# Designing a nanobody against a DUF4157 domain-containing protein

The starting design was a 119-residue nanobody, modelled against a DUF4157 domain-containing protein from the Bacteroidota/Chlorobiota group. All structures and outcomes here came from a structure prediction model, and real binding may differ.

Target sequence: MIIISPFLVRLFTGRFATAITLWPFIILRSQHDVQNKSLIIHERIHLRQQAELLVVFFYLWYLIEYLIYRIQGKTHFEAYRSISFEKEAYTNEWKQDYPAGRSYFAFLKYIRK

Starting nanobody: EVQLVESGGGLVQPGGSLRLSCAASGRTSSLSAVGWFRQAPGQEREFVALIHFLLDIDDYSDSAKGRFTISRDNAKNTVYLQMNSLKPEDTGVYFCAAEDENNSHLKYWGQGTQVTVSS

The predicted pose of the binder on its target:
Amino acid sequence: MIIISPFLVRLFTGRFATAITLWPFIILRSQHDVQNKSLIIHERIHLRQQAELLVVFFYLWYLIEYLIYRIQGKTHFEAYRSISFEKEAYTNEWKQDYPAGRSYFAFLKYIRK
Amino acid sequence: EVQLVESGGGLVQPGGSLRLSCAASGRTSSLSAVGWFRQAPGQEREFVALIHFLLDIDDYSDSAKGRFTISRDNAKNTVYLQMNSLKPEDTGVYFCAAEDENNSHLKYWGQGTQVTVSS
Repeated sequence: MIIISPFLVRLFTGRFATAITLWPFIILRSQHDVQNKSLIIHERIHLRQQAELLVVFFYLWYLIEYLIYRIQGKTHFEAYRSISFEKEAYTNEWKQDYPAGRSYFAFLKYIRK
Repeated sequence: EVQLVESGGGLVQPGGSLRLSCAASGRTSSLSAVGWFRQAPGQEREFVALIHFLLDIDDYSDSAKGRFTISRDNAKNTVYLQMNSLKPEDTGVYFCAAEDENNSHLKYWGQGTQVTVSS
């Protein structure tokens, strides 16, 4: 379910992102973003990741990976793009039908890849 | 900001090879990924291959895997798609596409180059 809320996006991400996924919702910064097919595919991948990890474990694992990369000296952008969930999403947002055919726990292929 | 120009398309017999080029100009240092789509007449545009510079990942569609290779020449700001063992079903217009680092997802598209595989 898609919600348009610049406030919620800024609250959770500052000005860093145009969207965030909080199962069962995709929250977009603007109505214009609904037309960005790769952004929507990206956030649908996150919905699947959150559902299979019971939402709470998704966020815990996300935070753990992020902190590991930050401790290793990566910048915010570098750490964000290195997270296995994000690697899966950015790689596969190029493929229109990917969310429908996604294997359970597909993000595991992107750990340390 | 960034312009993408494809080249290297043409007519080739089944089993032949072609190398497509995607030359990027403008603010190319902002690009995080480049890839290829193709579109056959009467069909939707389909993903072929990508190279993600920031993530250091290459990926391919099932139909391209094992036959096509994507590569990058940083000195020339050019991404190549080497297509081997071409089949008639590979016929279509091949488009270069790019993502920039500002989390805008797929943003830049080339005009396309025709690839025809026919005896």

Residues are numbered sequentially along each chain, without an antibody numbering scheme. The nanobody sat on a largely helical surface, with its framework residues Phe37 and Phe47 and its CDR2 residue Leu50 gathered around target Trp94, in a loop. The rest of CDR2 reached target Arg81, Lys87, Thr91, Lys95 and Tyr110, while CDR3 lay along Asn36, Ser38, Leu39, His42, Arg81, Tyr90, Glu93 and Trp94.

Edits always refer to the nanobody. Each mutant was made from and compared with the reference, the best design up to that point.

## 1. Mutant A97P, E99Y, S104R

In CDR3, Ala97 grazed target Trp94, Glu99 formed a salt bridge with Arg81 and lay against Tyr90, and the Ser104 backbone hydrogen-bonded to Asn36. Predicted binding was far weaker, and the model could not place the mutant reliably. Losing the salt bridge or stiffening the loop base with proline could each have contributed.

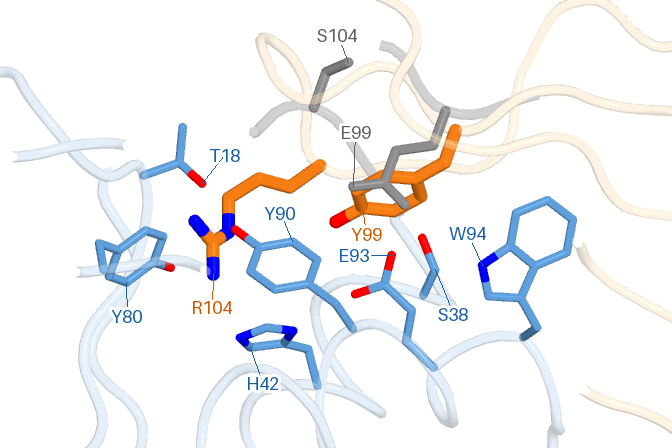
S104R and E99Y overlaid on the earlier pose near target Ser38, Tyr90, Glu93 and Trp94, with old side chains gray, new ones orange and target residues blue. Only one of the repeated predictions is pictured each time, with dashes for its possible hydrogen bonds; only those that persist from model to model count as bonds in the text.

## 2. Mutant L55Y

Leu55, in CDR2, rested against target Arg81 and Lys87. With tyrosine there, predicted affinity increased, and this mutant became the reference.

Tyr55 kept both contacts, reached Thr91 and hydrogen-bonded to the Arg81 backbone, although binder Ile57 left target Tyr110. The ring probably suited the long aliphatic stems of arginine and lysine, while adding a polar anchor that leucine lacks.

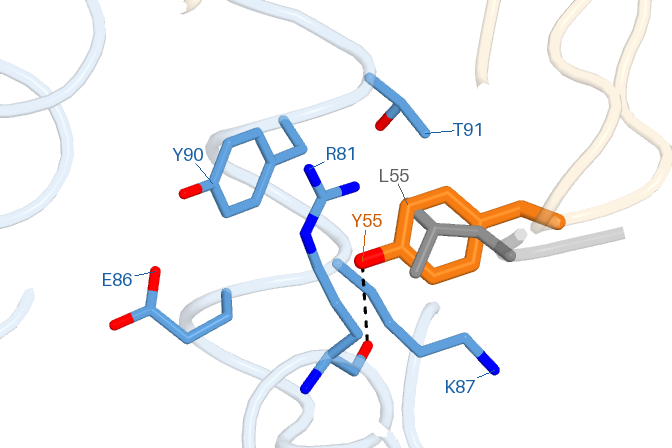
L55Y beside target Arg81, Lys87 and Thr91.

## 3. Mutant V34L, Y55G, D59S

Val34, in CDR1, brushed target Trp94. In CDR2, Tyr55 held Arg81, Lys87 and Thr91, and Asp59 paired with Lys95. This mutant was much less likely to bind, by the model, and had no dependable pose. Removing both a ring and a salt bridge plausibly stripped CDR2 of its grip.

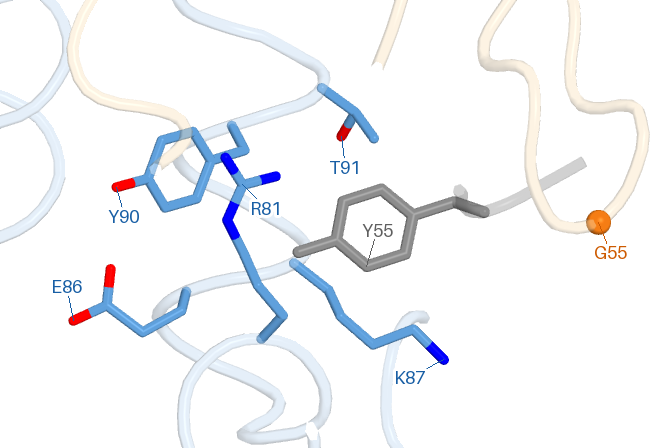
Y55G overlaid on the earlier pose near target Arg81, Lys87 and Thr91.

## 4. Mutant V34I, L54D, D59Y

Besides Val34 and the Asp59 bridge to target Lys95, these edits replaced CDR2's Leu54, which leaned on Arg81. Predicted affinity decreased sharply, leaving no trustworthy pose. Aspartate at 54 might have been expected to attract Arg81, but any such benefit evidently failed to offset the other changes.

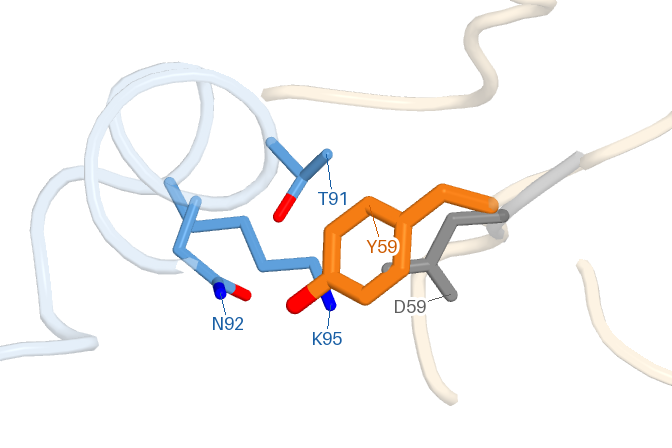
D59Y overlaid on the earlier pose near target Thr91, Asn92 and Lys95.

## 5. Mutant L106N

Leu106, in CDR3, touched target Ser38 and Trp94 and made a backbone hydrogen bond to Ser38. Predicted binding was essentially unchanged, so the reference stayed.

Asn106 hydrogen-bonded to target Asn36 instead. Binder Leu50 and His52 gained contact with Thr91, and Ile57 with Tyr110, while Glu99 left Tyr90 and Asn103 lost its bonds to Arg81 and Tyr90. Gains and losses apparently cancelled.

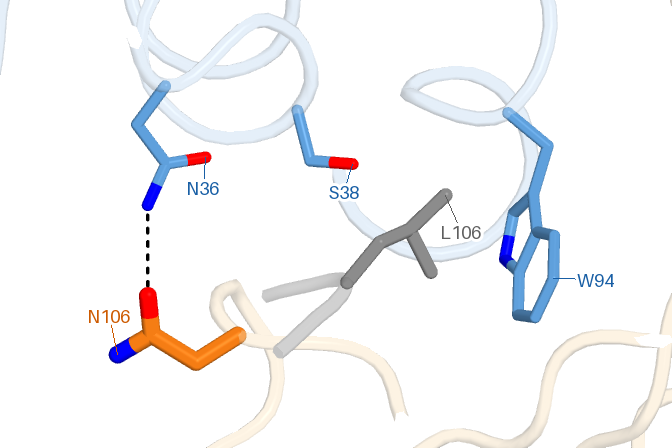
L106N beside target Asn36, Ser38 and Trp94.

## 6. Mutant H105Q

His105, in CDR3, nestled among target Ser38, Leu39, His42, Tyr90 and Glu93, hydrogen-bonding to the last. The edit made binding less likely, by the model.

Gln105 left that pocket for target Thr18 and a backbone bond to Asn36. Contacts elsewhere shifted as they had in mutant 5, so the vacated pocket was the likeliest cost.

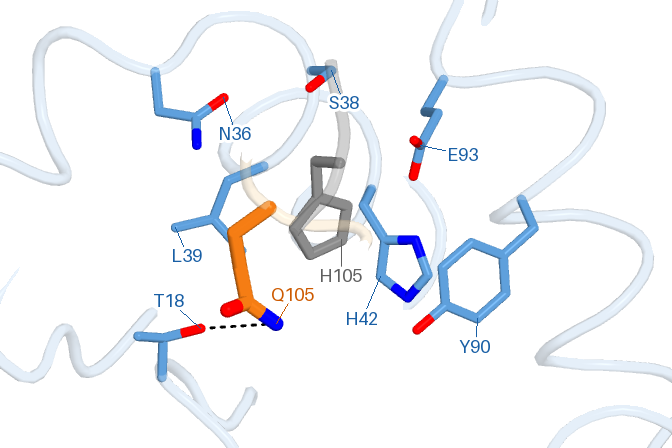
H105Q among target Thr18, Asn36, His42, Tyr90 and Glu93.

## 7. Mutant L31I

Leu31, in CDR1, had no consistent contact with the target. Predicted affinity held level, and the edit was not kept. Ile31 stayed clear of the target too, so this swap of similar side chains probably had little to act on.

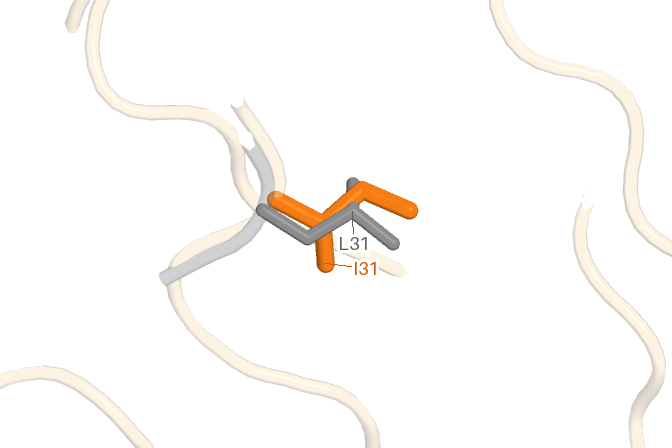
L31I, with no target residue close enough to draw.

## 8. Mutant S32A, L54R, D59Y

Ser32, in CDR1, skimmed target Arg81, Leu54 rested on it, and Asp59 paired with Lys95. Predicted binding was much weaker, with no reliable placement. Arginine at 54 may have been repelled by target Arg81, but the lost salt bridge, shared with mutants 3 and 4, was an equally good suspect.

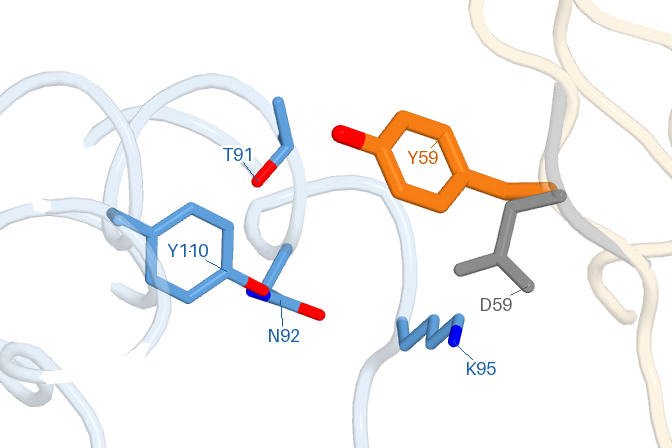
D59Y overlaid on the earlier pose near target Thr91, Lys95 and Tyr110.

## 9. Mutant L54E, D59Y, H105I

These edits replaced the side chains facing target Arg81, Lys95 and the pocket beside Glu93, respectively. The model found the mutant far less likely to bind and settled on no convincing pose. Isoleucine could not supply histidine's hydrogen bond to Glu93. Also, every charged residue tried at 54 had come with D59Y, so their effects could not be separated.

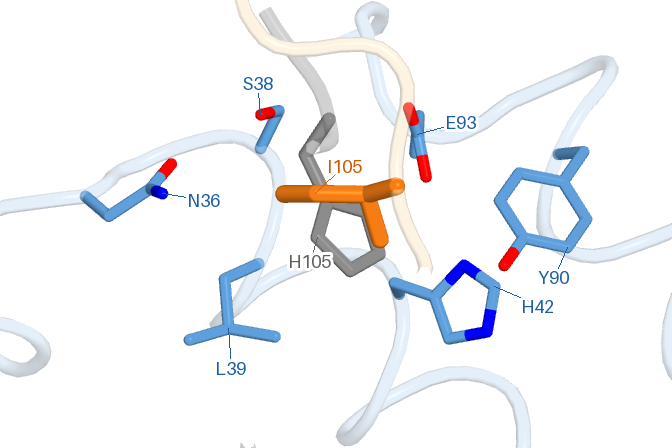
H105I with target Leu39, His42, Tyr90 and Glu93.

## 10. Mutant S104P

In the reference, CDR3's Ser104 only grazed target Asn36. Proline made no appreciable difference to predicted affinity and was not retained.

Pro104 lay against target Tyr90, Tyr55 gained a hydrogen bond to Arg81, and Leu50 and His52 reached Thr91. In exchange, binder Glu99 left Tyr90, Glu101 left Phe77 and Asn103 released Arg81. The loop seemed able to accommodate proline without profiting from it.

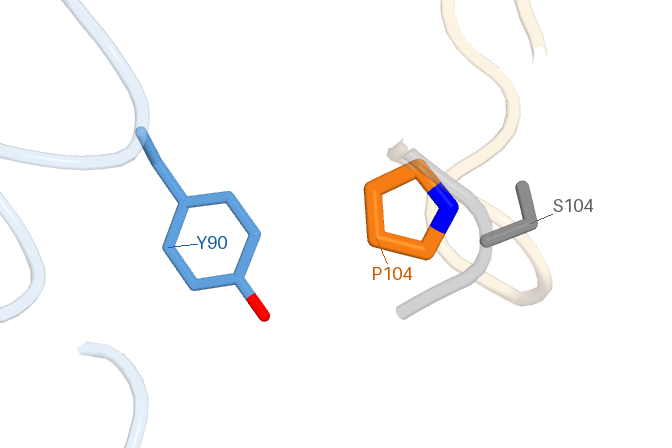
S104P beside target Tyr90.

## 11. Mutant S32L, L106N, K107Y

Ser32 lay at the edge of target Arg81, Leu106 touched Ser38 and Trp94, and CDR3's Lys107 had no lasting contact. Predicted binding was stronger, and all three edits passed into the new reference.

Tyr107 settled against target Ser38 and Trp94 and hydrogen-bonded to Glu93. Asn106 bonded to Asn36, while Leu32 only brushed Phe77 and Arg81. Glu99 traded Tyr90 for Trp94, Leu50 and His52 reached Thr91, and Asn103 lost its two bonds.

L106N alone had been neutral, so the gain presumably needed at least one of its companions. Tyr107 may have taken over the surface that Leu106 vacated, but it was never tested singly.

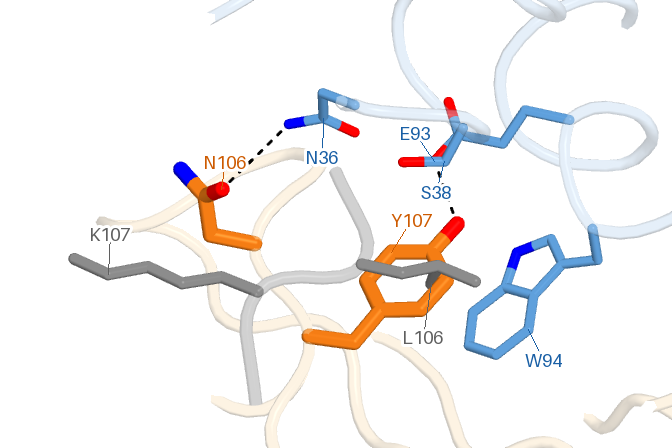
L106N and K107Y beside target Asn36, Ser38, Glu93 and Trp94.

## 12. Mutant S104P

Ser104 now hydrogen-bonded to target Arg81. On this background, proline left predicted binding about where it was, and the reference stood. Pro104 made only glancing contact with Arg81 and Tyr90, which suggested that the serine's bond contributed little.

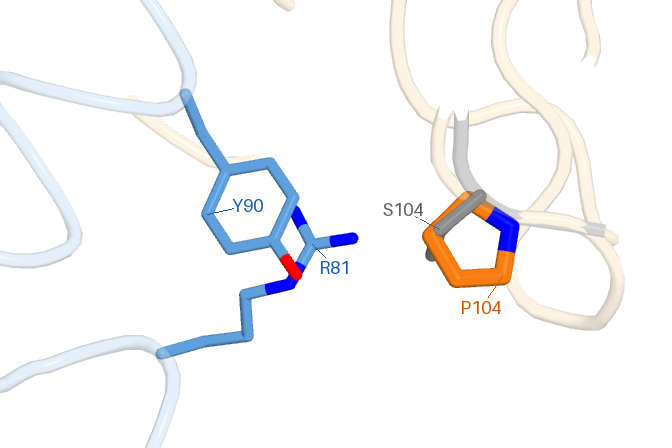
S104P near target Arg81 and Tyr90.

## 13. Mutant V34L, Y55Q, A98Q

Val34 and CDR3's Ala98 both skimmed target Trp94, while Tyr55 spanned Arg81, Lys87 and Thr91. Predicted affinity decreased steeply.

Gln55 kept only Lys87, and neither Leu34 nor Gln98 held a contact. Binder Ala33 and Leu50 came away from Trp94, and a few new contacts, including a Tyr107 hydrogen bond to it, did not compensate. Larger side chains may have disturbed the seat for Trp94, compounding the loss of the ring at 55.

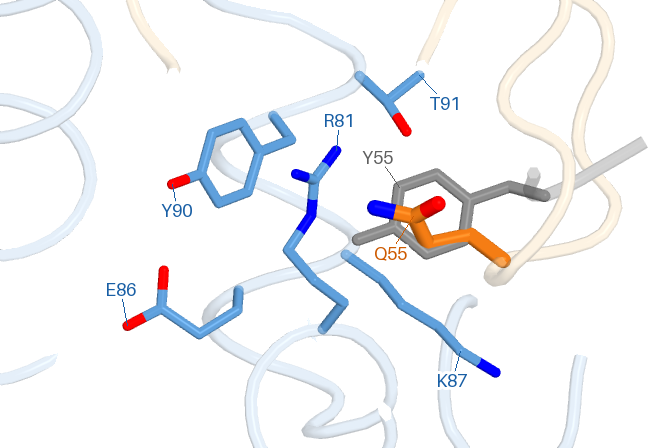
Y55Q beside target Arg81, Lys87 and Thr91.

## 14. Mutant H52S, L54F, Y55L

Within CDR2, His52 touched target Thr91, Leu54 touched Arg81, and Tyr55 made its three contacts and its hydrogen bond. By the model, this mutant was less likely to bind.

Phe54 kept Arg81 and added Glu78, and Leu32 closed on Phe77. However, Ser52 lost hold of the target and Leu55 retained only Lys87. The two smaller side chains probably gave up more than the phenylalanine recovered.

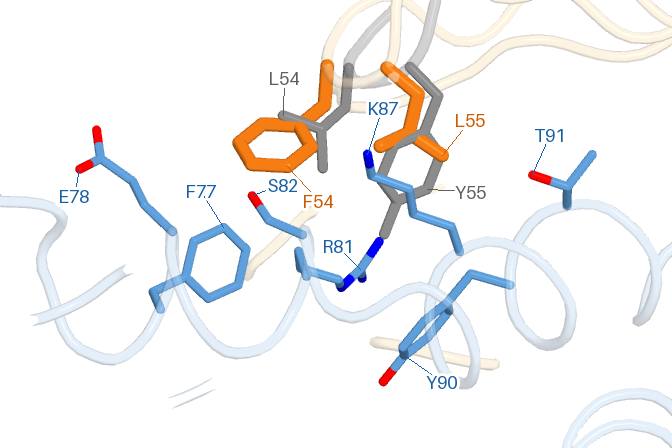
Y55L and L54F near target Glu78, Arg81, Lys87 and Thr91.

## 15. Mutant H105Q

In this reference, His105 contacted target Leu39, His42 and Tyr90, hydrogen-bonded to Glu93, and made backbone bonds to Asn36 and Ser38. Predicted affinity was about the same with glutamine, and histidine stayed.

Unlike in mutant 6, Gln105 remained in the pocket, touching Ser38 and Leu39 and bonding to His42 and Glu93. Tyr107, which gained a bond to Ser38, may have helped steady the loop. Filling the pocket with a hydrogen-bonding residue seemed to matter more than histidine itself.

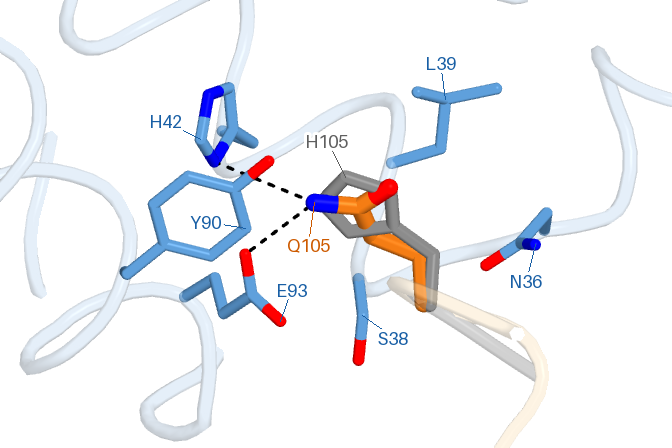
H105Q among target Ser38, Leu39, His42 and Glu93.

## 16. Mutant Y55L, S104P, N106S

Tyr55 bonded to the backbone of target Arg81, Ser104 also bonded to Arg81, and Asn106 bonded to Asn36. Predicted binding was weaker.

Leu55 still touched Arg81 and Lys87, but all three bonds disappeared, as did the contacts of positions 52 and 55 with Thr91. S104P alone had been neutral, which pointed toward Y55L, the reversal of mutant 2, although N106S could have shared the cost.

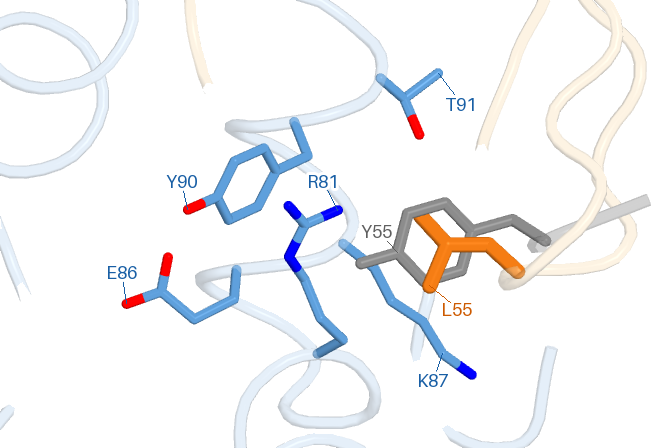
Y55L beside target Arg81, Lys87 and Thr91.

## 17. Mutant L32Y, L50Y, E99W

Leu32 brushed target Phe77 and Arg81, Leu50 lay against Thr91 and Trp94, and Glu99 touched Trp94 while pairing with Arg81. Predicted affinity decreased greatly, and no credible pose emerged. Three bulky rings may have crowded the interface, and, as in mutant 1, the Arg81 salt bridge was removed.

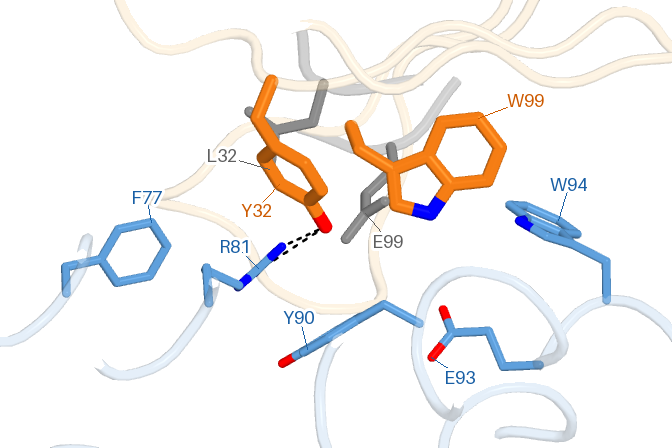
E99W and L32Y with target Phe77, Arg81, Tyr90 and Trp94.

## 18. Mutant L54F

Leu54 rested on target Arg81. With phenylalanine as the only change, the design was about as likely to bind, by the model, and the reference remained.

Phe54 touched Arg81 and Phe77, while His52 slipped off Thr91. This suggested that H52S and Y55L were the likelier causes of the predicted decline in mutant 14.

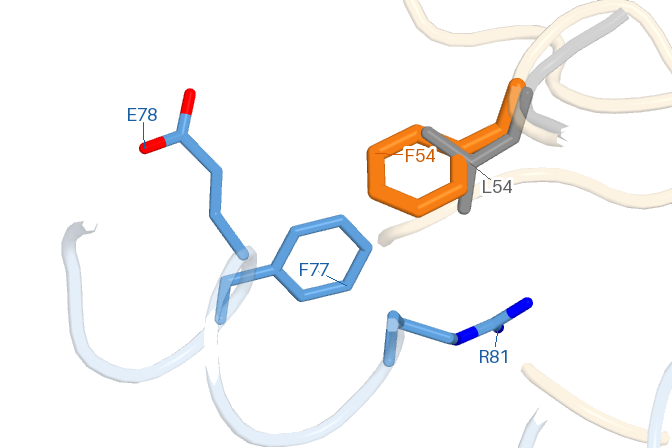
L54F beside target Phe77, Glu78 and Arg81.

## The final design and what the target wants

The best design was mutant 11, carrying S32L, L55Y, L106N and K107Y. Its predicted binding was far stronger than that of the starting design, though the modelled interface was only moderately confident.

Final nanobody: EVQLVESGGGLVQPGGSLRLSCAASGRTSSLLAVGWFRQAPGQEREFVALIHFLYDIDDYSDSAKGRFTISRDNAKNTVYLQMNSLKPEDTGVYFCAAEDENNSHNYYWGQGTQVTVSS

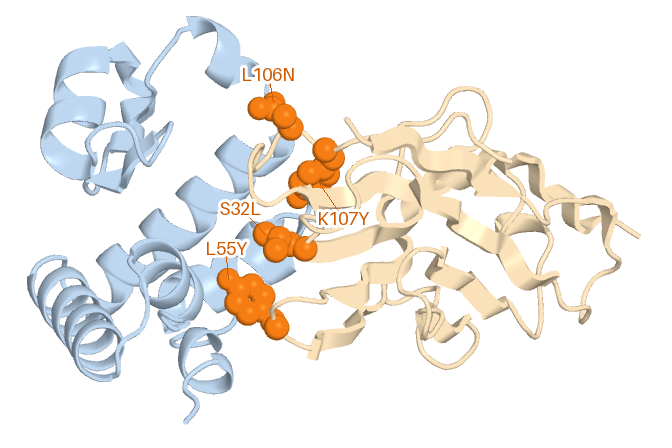
The final complex, with the target pale blue, the nanobody pale orange and side chains that differ from the start as orange spheres.

The predictions favored tyrosine at binder position 55, lying across target Arg81, Lys87 and Thr91 and bonding to the Arg81 backbone. This was the only improvement traced to a single edit. They also favored a design that enclosed target Trp94 with binder Ala33, Phe37, Phe47, Leu50 and Tyr107, the last also bonding to Glu93.

Binder position 105 did best with a hydrogen-bonding side chain seated by target Leu39, His42 and Glu93. Histidine stayed there on both backgrounds, and glutamine on only one. Position 54 accepted leucine or phenylalanine against Arg81, and positions 31, 104 and 106 tolerated the single edits tried.

Finally, the predictions favored keeping binder Asp59 and Glu99 opposite target Lys95 and Arg81, since every mutant lacking either acid lost its pose, though always alongside other edits. With the same caveat, they argued against charge at 54, smaller residues at 55, and added bulk at 34, 50 and 98 around target Trp94.